# Designing a minibinder against a BFD-like [2Fe-2S]-binding domain

How can a small protein grip a surface that is partly flexible loop, partly greasy helix, and studded with charges? It must cover nonpolar side chains while supplying partners for the polar groups it takes away from water. Here a 91-residue minibinder faced that problem on a BFD-like [2Fe-2S]-binding domain-containing protein from Veillonellaceae. All structures and binding effects described here were computed, and none was measured.

Target sequence: MEFENNQVPEAILDKLTKVCTCRSITRKTIKEAIFNGAHTFPAVKEATRAGTGACGGKGCGPRIVKLLAELKEQGRI

Starting binder: SSSEVKVYVALPKETDVEDLKELLEKLKSPKVKIRAFKTEMNYVFLVIAKKKEAEKAVEKVKKFAKDKGKYSVEEEYDEEGTGLIKIKKIN

Predicted structure:
């Protein structure tokens, strides 16, 4: 069985990628908050409740900060 | 010509290779096109077919998960009819 490495649409990947496992928050949910105006980690946290579970934001904080930086570099925010 | 729909069937990376092969063989049909992808978190089968045939493929995925007894299935569809079928291990 041979697998390709490209061509899964970003929208599908966003639904499959968990940013916050404690709260089961996907990259889709985080990106929706970002595109609706939450352009800092504290704003994203307030809008999505990411980082408010038992994990205390330890895993999802860096991921959200990285995603914000990437979208800004791409000119998408 | 644009009567075909897309269904993405996503399995977790810890899925047994034999289960992946078995599901692929059950989905194969002269009436569907299938592409296979790896992503960071998943194996993904893309099924492209007319709506009726895509619905049969989804039922095959659900039956496969039920028959194995160790998988659950979540479905969602967008307004264009594109499906995302997530297979997860039950605990």
């Amino acid at each position: 069985m041979e697998f390709e490495n490209n061509q899964v649409p970003e929208a599908i990947l966003d639904k499959l990628t968990k940013v916050c496992t404690c709260r089961s928050i996907t990259r889709k949910t985080i990106k929706e908050a970002i595109f609706n105006g939450a352009h800092t980690f504290p704003a994203v946290k307030e809008a999505t409740r990411a980082g408010t579970g038992a994990c205390g934001g330890k895993g999802c904080g860096p991921r959200i900060v990285k995603l914000l930086a990437e979208l800004k570099e791409q000119g998408r925010i | 010509s644009s009567s075909e729909v897309k269904v993405y069937v996503a399995l977790p990376k810890e899925t047994d290779v034999e289960d992946l092969k078995e599901l692929l063989e059950k989905l194969k049909s002269p009436k569907v096109k299938i592409r296979a992808f790896k992503t960071e978190m998943n194996y993904v089968f893309l099924v492209i077919a007319k709506k009726k045939e895509a619905e049969k493929a989804v039922e095959k995925v659900k039956k496969f998960a039920k028959d194995k007894g160790k998988y659950s299935v979540e479905e969602e569809y967008d307004e264009e009819g594109t499906g995302l079928i997530k297979i997860k291990k039950i605990n």

The starting binder laid its second strand along the target's N-terminal loop, while neighboring strands covered the helix bearing target I12, K15 and L16. Each trial modified the incumbent, the best design up to that point. Substitutions always refer to the binder.

## Trial 1: L20F, L24E, K38M, L84I

Binder L20 and L24 touched target M1, K38 met target F3 and E4, and L84 covered target K15 and L16. Replacing them was predicted to diminish binding. F20 reached target F3, but M38 lost the backbone hydrogen bond to target E4, and I84 traded target L16 for I12. Either loss may have contributed.

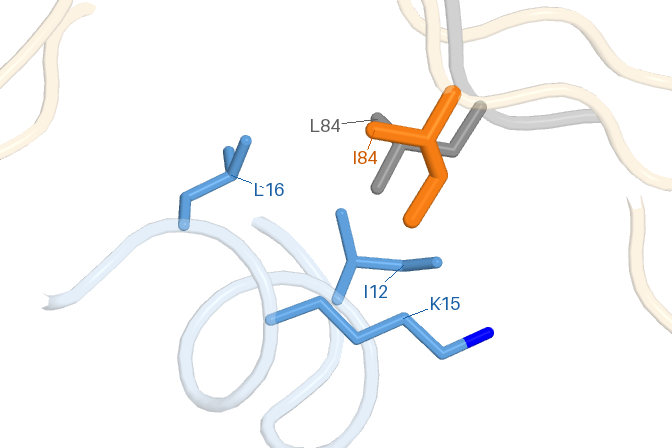
L84I beside target I12, K15 and L16, with the old side chain gray, the new one orange and target residues blue. Throughout, dashed lines are the polar contacts of just the one model drawn; some don't hold up in repeat predictions, and the text doesn't count them.

## Trial 2: V44I, E76D

Binder V44 only grazed target L16, and E76 formed a salt bridge with target K15. Predicted affinity rose, making this design the incumbent. D76 kept the bridge, while I44 contacted target V8 and L16. Its extra carbon probably filled nonpolar space, although neither substitution was tested alone.

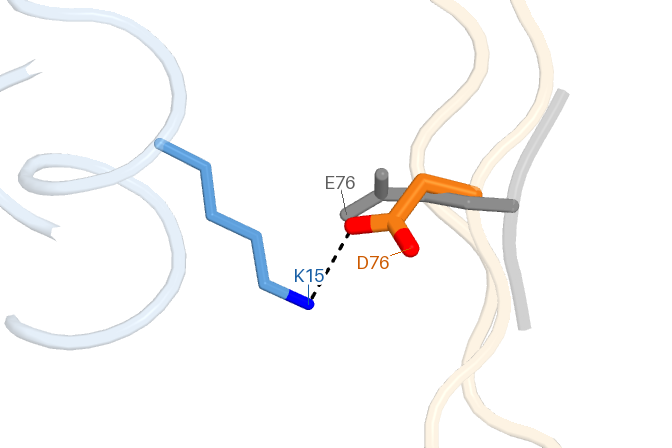
E76D beside target K15.

## Trial 3: Y8T, L24F

Binder Y8 rested against target P9 and I12, and L24 against target M1. The variant ranked far lower. F24 still met M1, but T8 only brushed target I12 and K15, and binder K38 lost its backbone hydrogen bond. Threonine was probably too small to replace the ring.

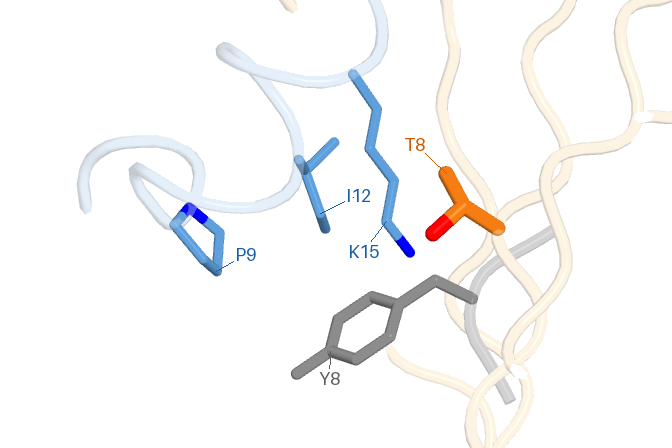
Y8T with target P9, I12 and K15.

## Trial 4: A36N, Y43F, L84V, K86Y

Binder A36 and Y43 flanked target F3, L84 spanned target I12, K15 and L16, and K86 touched L16 and hydrogen-bonded to the K15 backbone. These substitutions were expected to hurt. N36 added a hydrogen bond to the target E2 backbone, but V84 reached only I12 and Y86 lacked lysine's bond. A weaker hold on the helix may have outweighed the gain.

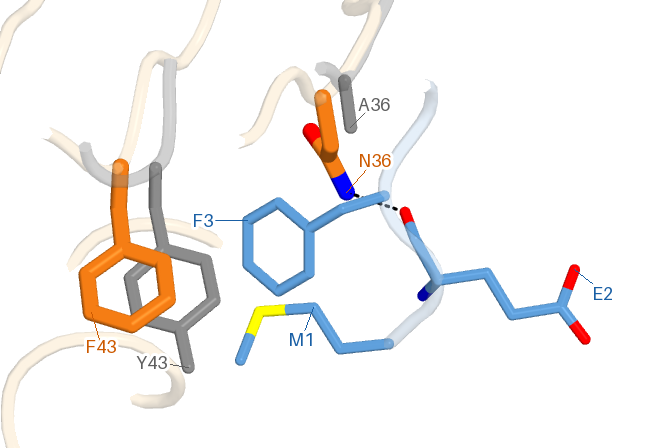
A36N and Y43F near target M1, E2 and F3.

## Trial 5: K21Q, L24K

Both original residues touched target M1. Predicted affinity was essentially unchanged, and the incumbent stayed. Q21 and K24 kept those contacts, suggesting that this edge accepts polar side chains whose carbon stems can lie against methionine.

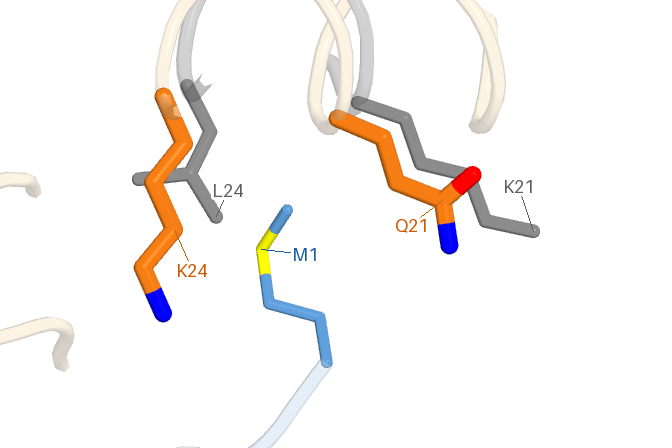
K21Q and L24K beside target M1.

## Trial 6: Y8I, N42Q, D76R

Binder Y8 covered target P9 and I12, N42 skimmed target L16, and D76 paired with target K15. By the model, the variant was less likely to bind. I8 touched I12 and L16, while R76 gave up the salt bridge and approached positive target K18. Binder D78 took over the K15 pairing, but repulsion and loss of the ring plausibly cost more.

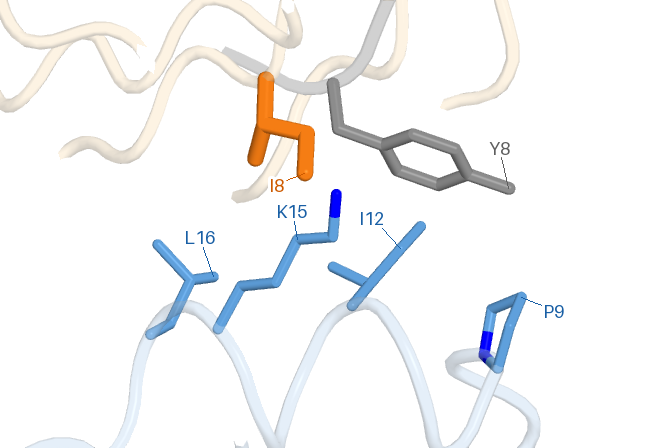
Y8I with target P9, I12, K15 and L16.

## Trial 7: F37G, I44L

Binder F37 lay along target E4, Q7 and V8, and I44 joined target V8 and L16. Predicted affinity fell. The binder shifted, with L44 now against target F3 and G37 hardly in contact. Glycine has no side chain and favors strands poorly, so it probably removed an anchor.

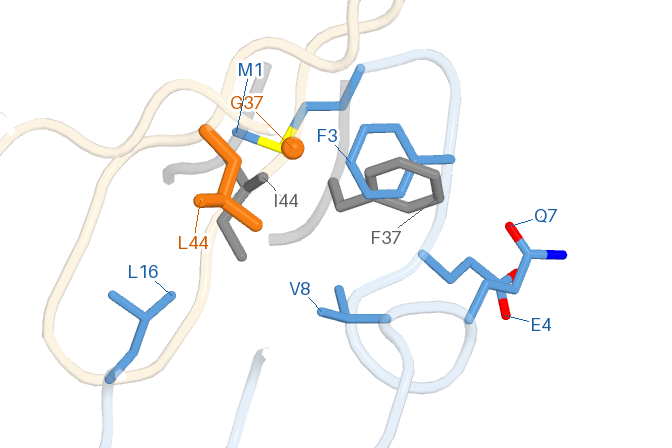
F37G and I44L with target F3, E4, Q7, V8 and L16.

## Trial 8: R35Q, I44E, K86Y

Binder R35 formed a salt bridge with target E4 and a hydrogen bond with Q7. I44 touched target V8 and L16, and K86 met target K15 and L16. The combination was predicted to diminish binding sharply. Y86 kept its contacts and added target K18, but Q35 disengaged, E44 made only faint contact, and the binder D76 bridge vanished. Placing a carboxylate in a nonpolar patch was probably costly, as was losing the ion pairs.

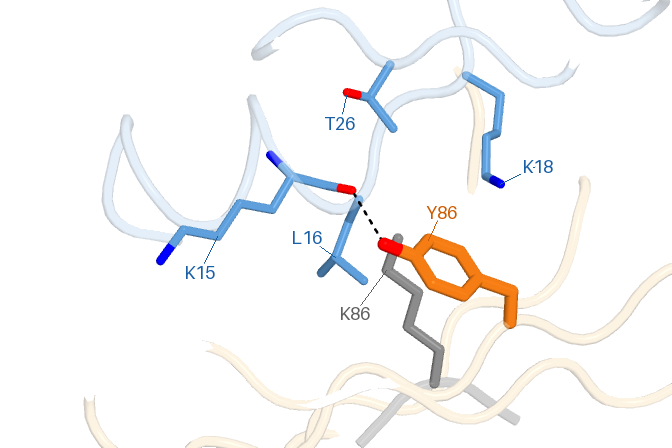
K86Y near target K15, L16 and K18.

## Trial 9: Y8I, K86M

Binder Y8 met target P9 and I12, while K86 touched target L16 and the K15 backbone. This pair ranked far below the incumbent. The model could not place the binder reliably, so contacts cannot explain the result. Y8I had left a pose intact in trial 6, so it alone may not account for the collapse.

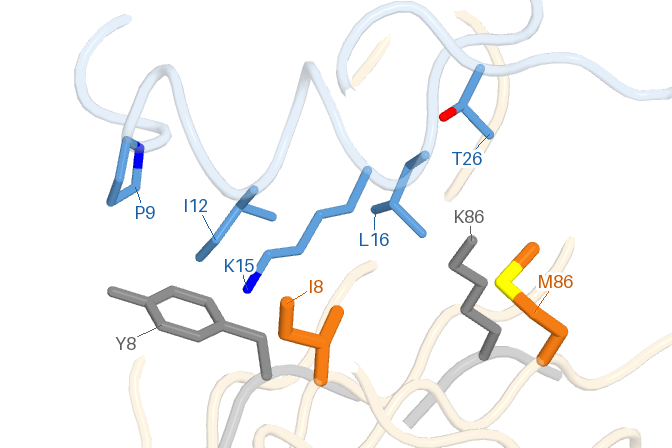
Y8I and K86M, with target P9, I12, K15 and L16.

## Trial 10: A10G, F37Y, K86I, K88E

Binder A10 and K86 touched target L16, with K86 also bonded to the K15 backbone. F37 lined the target's N-terminal loop, and K88 had no lasting partner. The set was predicted to boost binding and became the incumbent.

G10 mostly withdrew, but Y37 added target N6, I86 covered target L16 and K18, and E88 formed a salt bridge with K18. Binder E40 also paired with target K66. Replacing two lysines near a positive surface probably improved the charge match, though the credit cannot be divided.

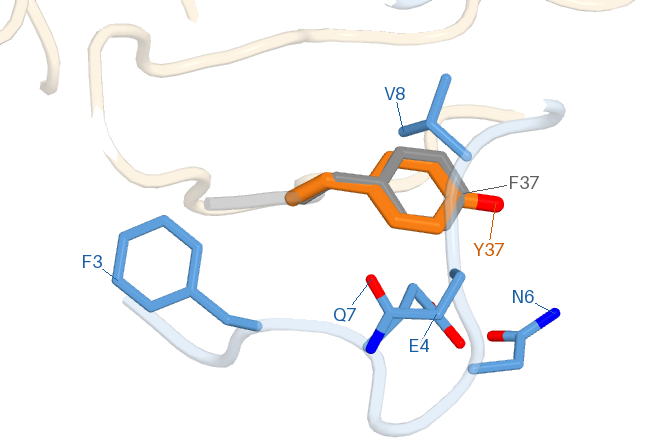
F37Y with target E4, N6, Q7 and V8, the old binder laid onto the new pose.

## Trial 11: A36L, Y37F, E79K

Binder A36 met target F3 and E4, Y37 touched target E4, N6, Q7 and V8, and E79 grazed target K15. Predicted binding held about level, leaving the incumbent in place. L36 gained target M1 and kept the backbone bond to E4, F37 lost N6 and Q7, and K79 found no partner. These changes were either minor or offset one another.

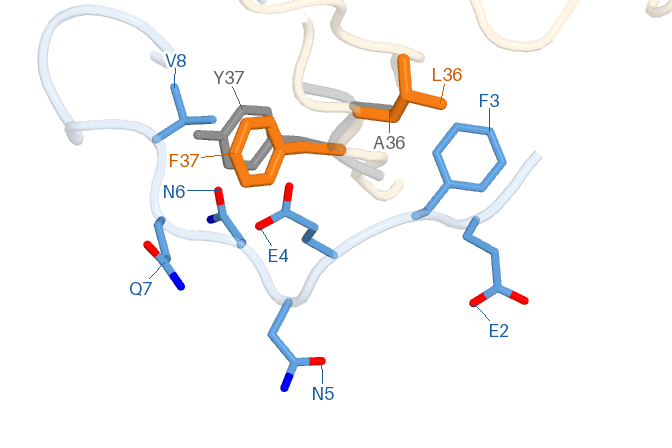
Y37F and A36L along target E2 through V8.

## Trial 12: R35Q, E40V, Y43F

Binder R35 leaned on target E4, E40 paired with target K66, and Y43 touched target F3. Predicted affinity fell steeply. F43 kept its contact, whereas Q35 and V40 lost theirs. Removing complementary charges at separate ends of the site is the likeliest explanation.

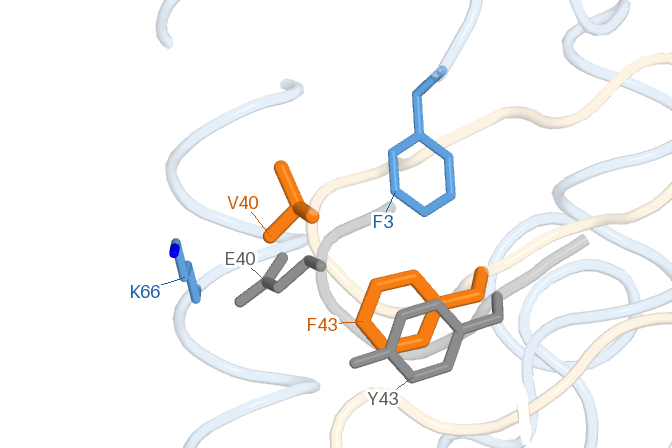
Y43F and E40V with target F3 and K66.

## Trial 13: Y37F, I86K, E88K

Binder Y37 lined the target's N-terminal loop, I86 covered target L16 and K18, and E88 paired with K18. Restoring the starting residues was expected to hurt greatly. F37 again lost target N6 and Q7, and neither lysine engaged K18, although K88 hydrogen-bonded to the target T21 backbone. Because Y37F was tolerated in trial 11, the lysines are the stronger suspects.

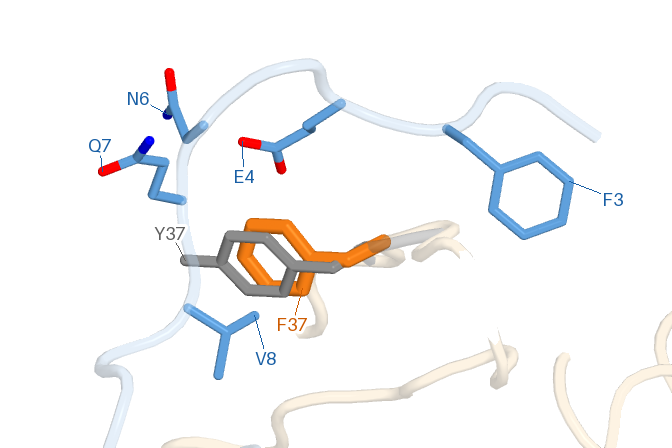
Y37F beside target E4, N6, Q7 and V8.

## Trial 14: K21R, R35L, E74F, E88R

Binder K21 brushed target M1, R35 touched target E4, and E74 and E88 both formed salt bridges with target K18. The design ranked lower. R21 and L35 kept similar contacts, but F74 disengaged and R88 set a positive charge against K18. Losing the acidic partners probably mattered most.

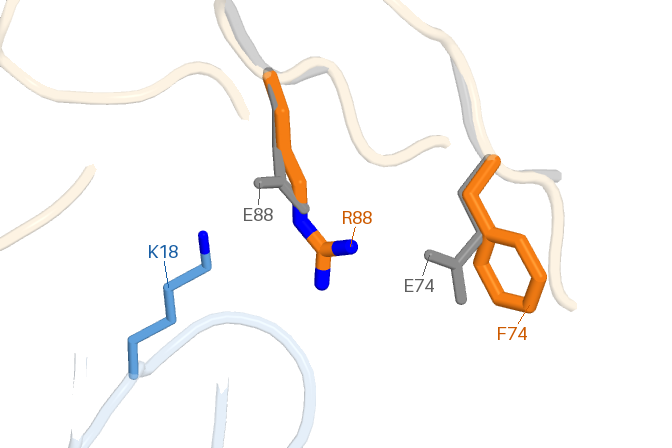
E88R and E74F near target K18, the old binder laid onto the new pose.

## Trial 15: R35K, E74L

Binder R35 contacted target E4, and E74 paired with target K18. The model judged this variant less likely to bind. K35 retained the contact and the charge, while L74 scarcely reached K18. That points toward the lost salt bridge, though lysine may also be an imperfect stand-in for arginine.

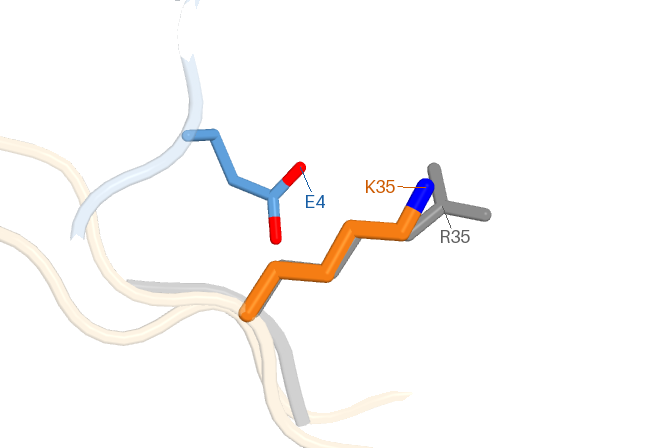
R35K beside target E4.

## Trial 16: D16S, M41Y, G83P

Binder M41 touched target T17, V19 and R63, whereas D16 and G83 had no stable target contacts. These substitutions were expected to help, and the design became the incumbent.

Y41 lay against target T17, R27 and R63 and hydrogen-bonded to R27. Binder N42 gained a hydrogen bond to T17, and D76 paired with target K15. Tyrosine suits arginine-rich surfaces because it offers both a flat ring and a hydroxyl. S16 and P83 stayed out of contact but may have helped through the fold.

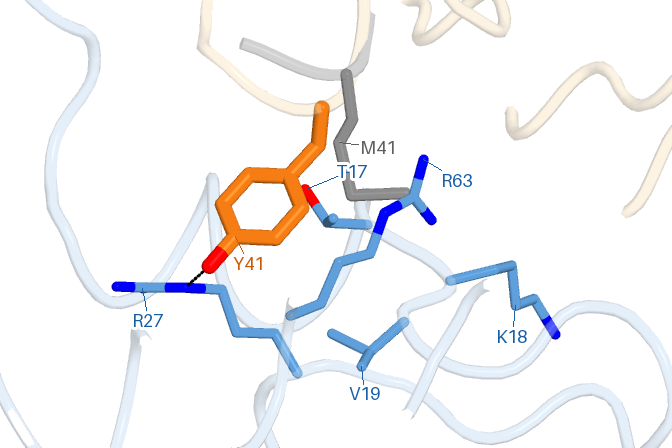
M41Y among target T17, V19, R27 and R63.

## Trial 17: S3L, E4L, K31Y

Binder S3, E4 and K31 sat in loops without persistent target contacts. The variant ranked about the same, and the incumbent was retained. The replacements also stayed clear of the target, so their nonpolar surface apparently had nothing to cover.

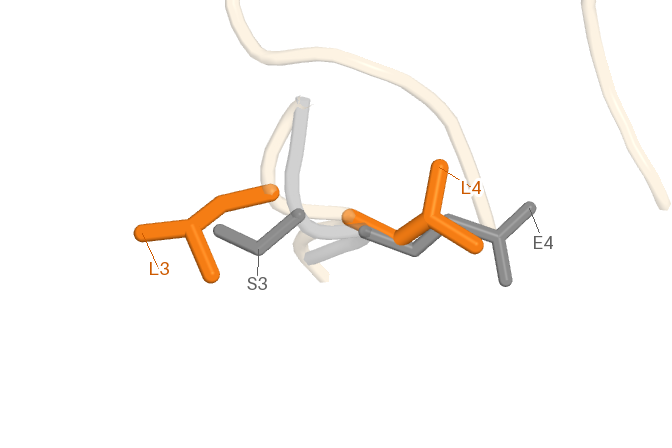
S3L and E4L, with no target residue close enough to draw.

## Trial 18: F45R, E74Y, I85F, I86E

Binder F45 touched target M1, E74 paired with target K18, I85 skimmed target L16, and I86 covered L16 and K18. Predicted affinity dropped drastically. No reliable bound arrangement emerged, leaving the cause uncertain. Charges at formerly nonpolar strand positions could have disturbed either the interface or the fold.

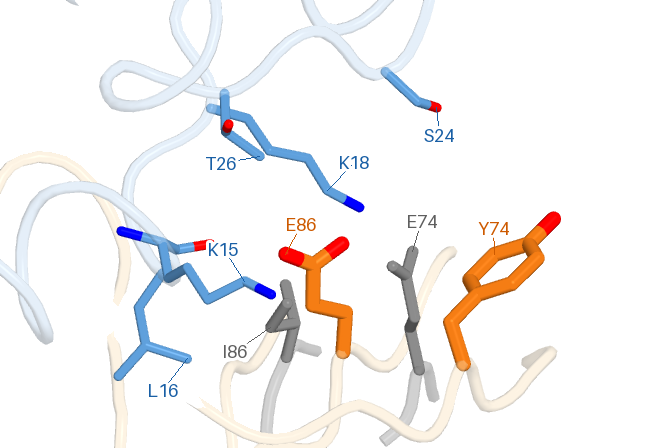
I86E and E74Y, with target K15, L16 and K18.

## The final design

The best design came from trial 16 and carried A10G, D16S, F37Y, M41Y, V44I, E76D, G83P, K86I and K88E. It ranked far above the start, with a confidently predicted interface.

Final binder: SSSEVKVYVGLPKETSVEDLKELLEKLKSPKVKIRAYKTEYNYIFLVIAKKKEAEKAVEKVKKFAKDKGKYSVEEDYDEEGTPLIIIEKIN

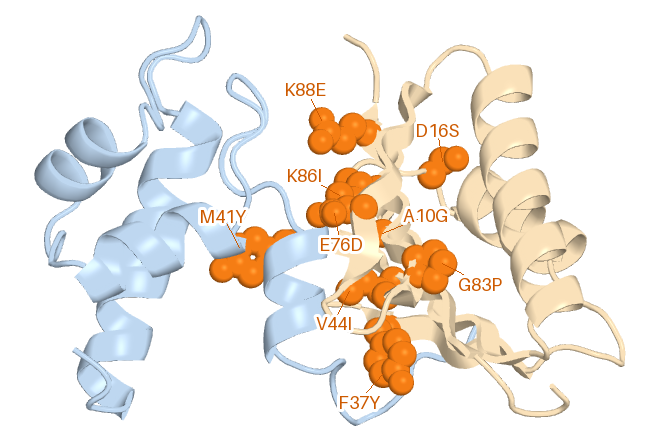
The final complex, with the target pale blue, the binder pale orange and side chains that differ from the start as orange spheres.

## What this target wants from a binder

The predictions favored nonpolar cover for target V8, I12 and L16, supplied by binder Y8, I44, L84 and I86. Along the target's N-terminal loop, they favored a backbone hydrogen bond from position 36, an aromatic ring at 37 and arginine at 35 beside target E4. Tyrosine at binder 41 suited target R27 and R63.

Around that center, the model preferred acids facing lysines: binder E40 toward target K66, D76 toward K15, and E74 and E88 toward K18, although E88 touched it without a salt bridge in the final model.

The predictions argued against positive charges near target K15 and K18, a charge at binder 44, smaller side chains at 8, 37 or 84, and added hydrophobic residues away from the interface, which brought no gain. Since substitutions always came in groups, each preference remains an inference.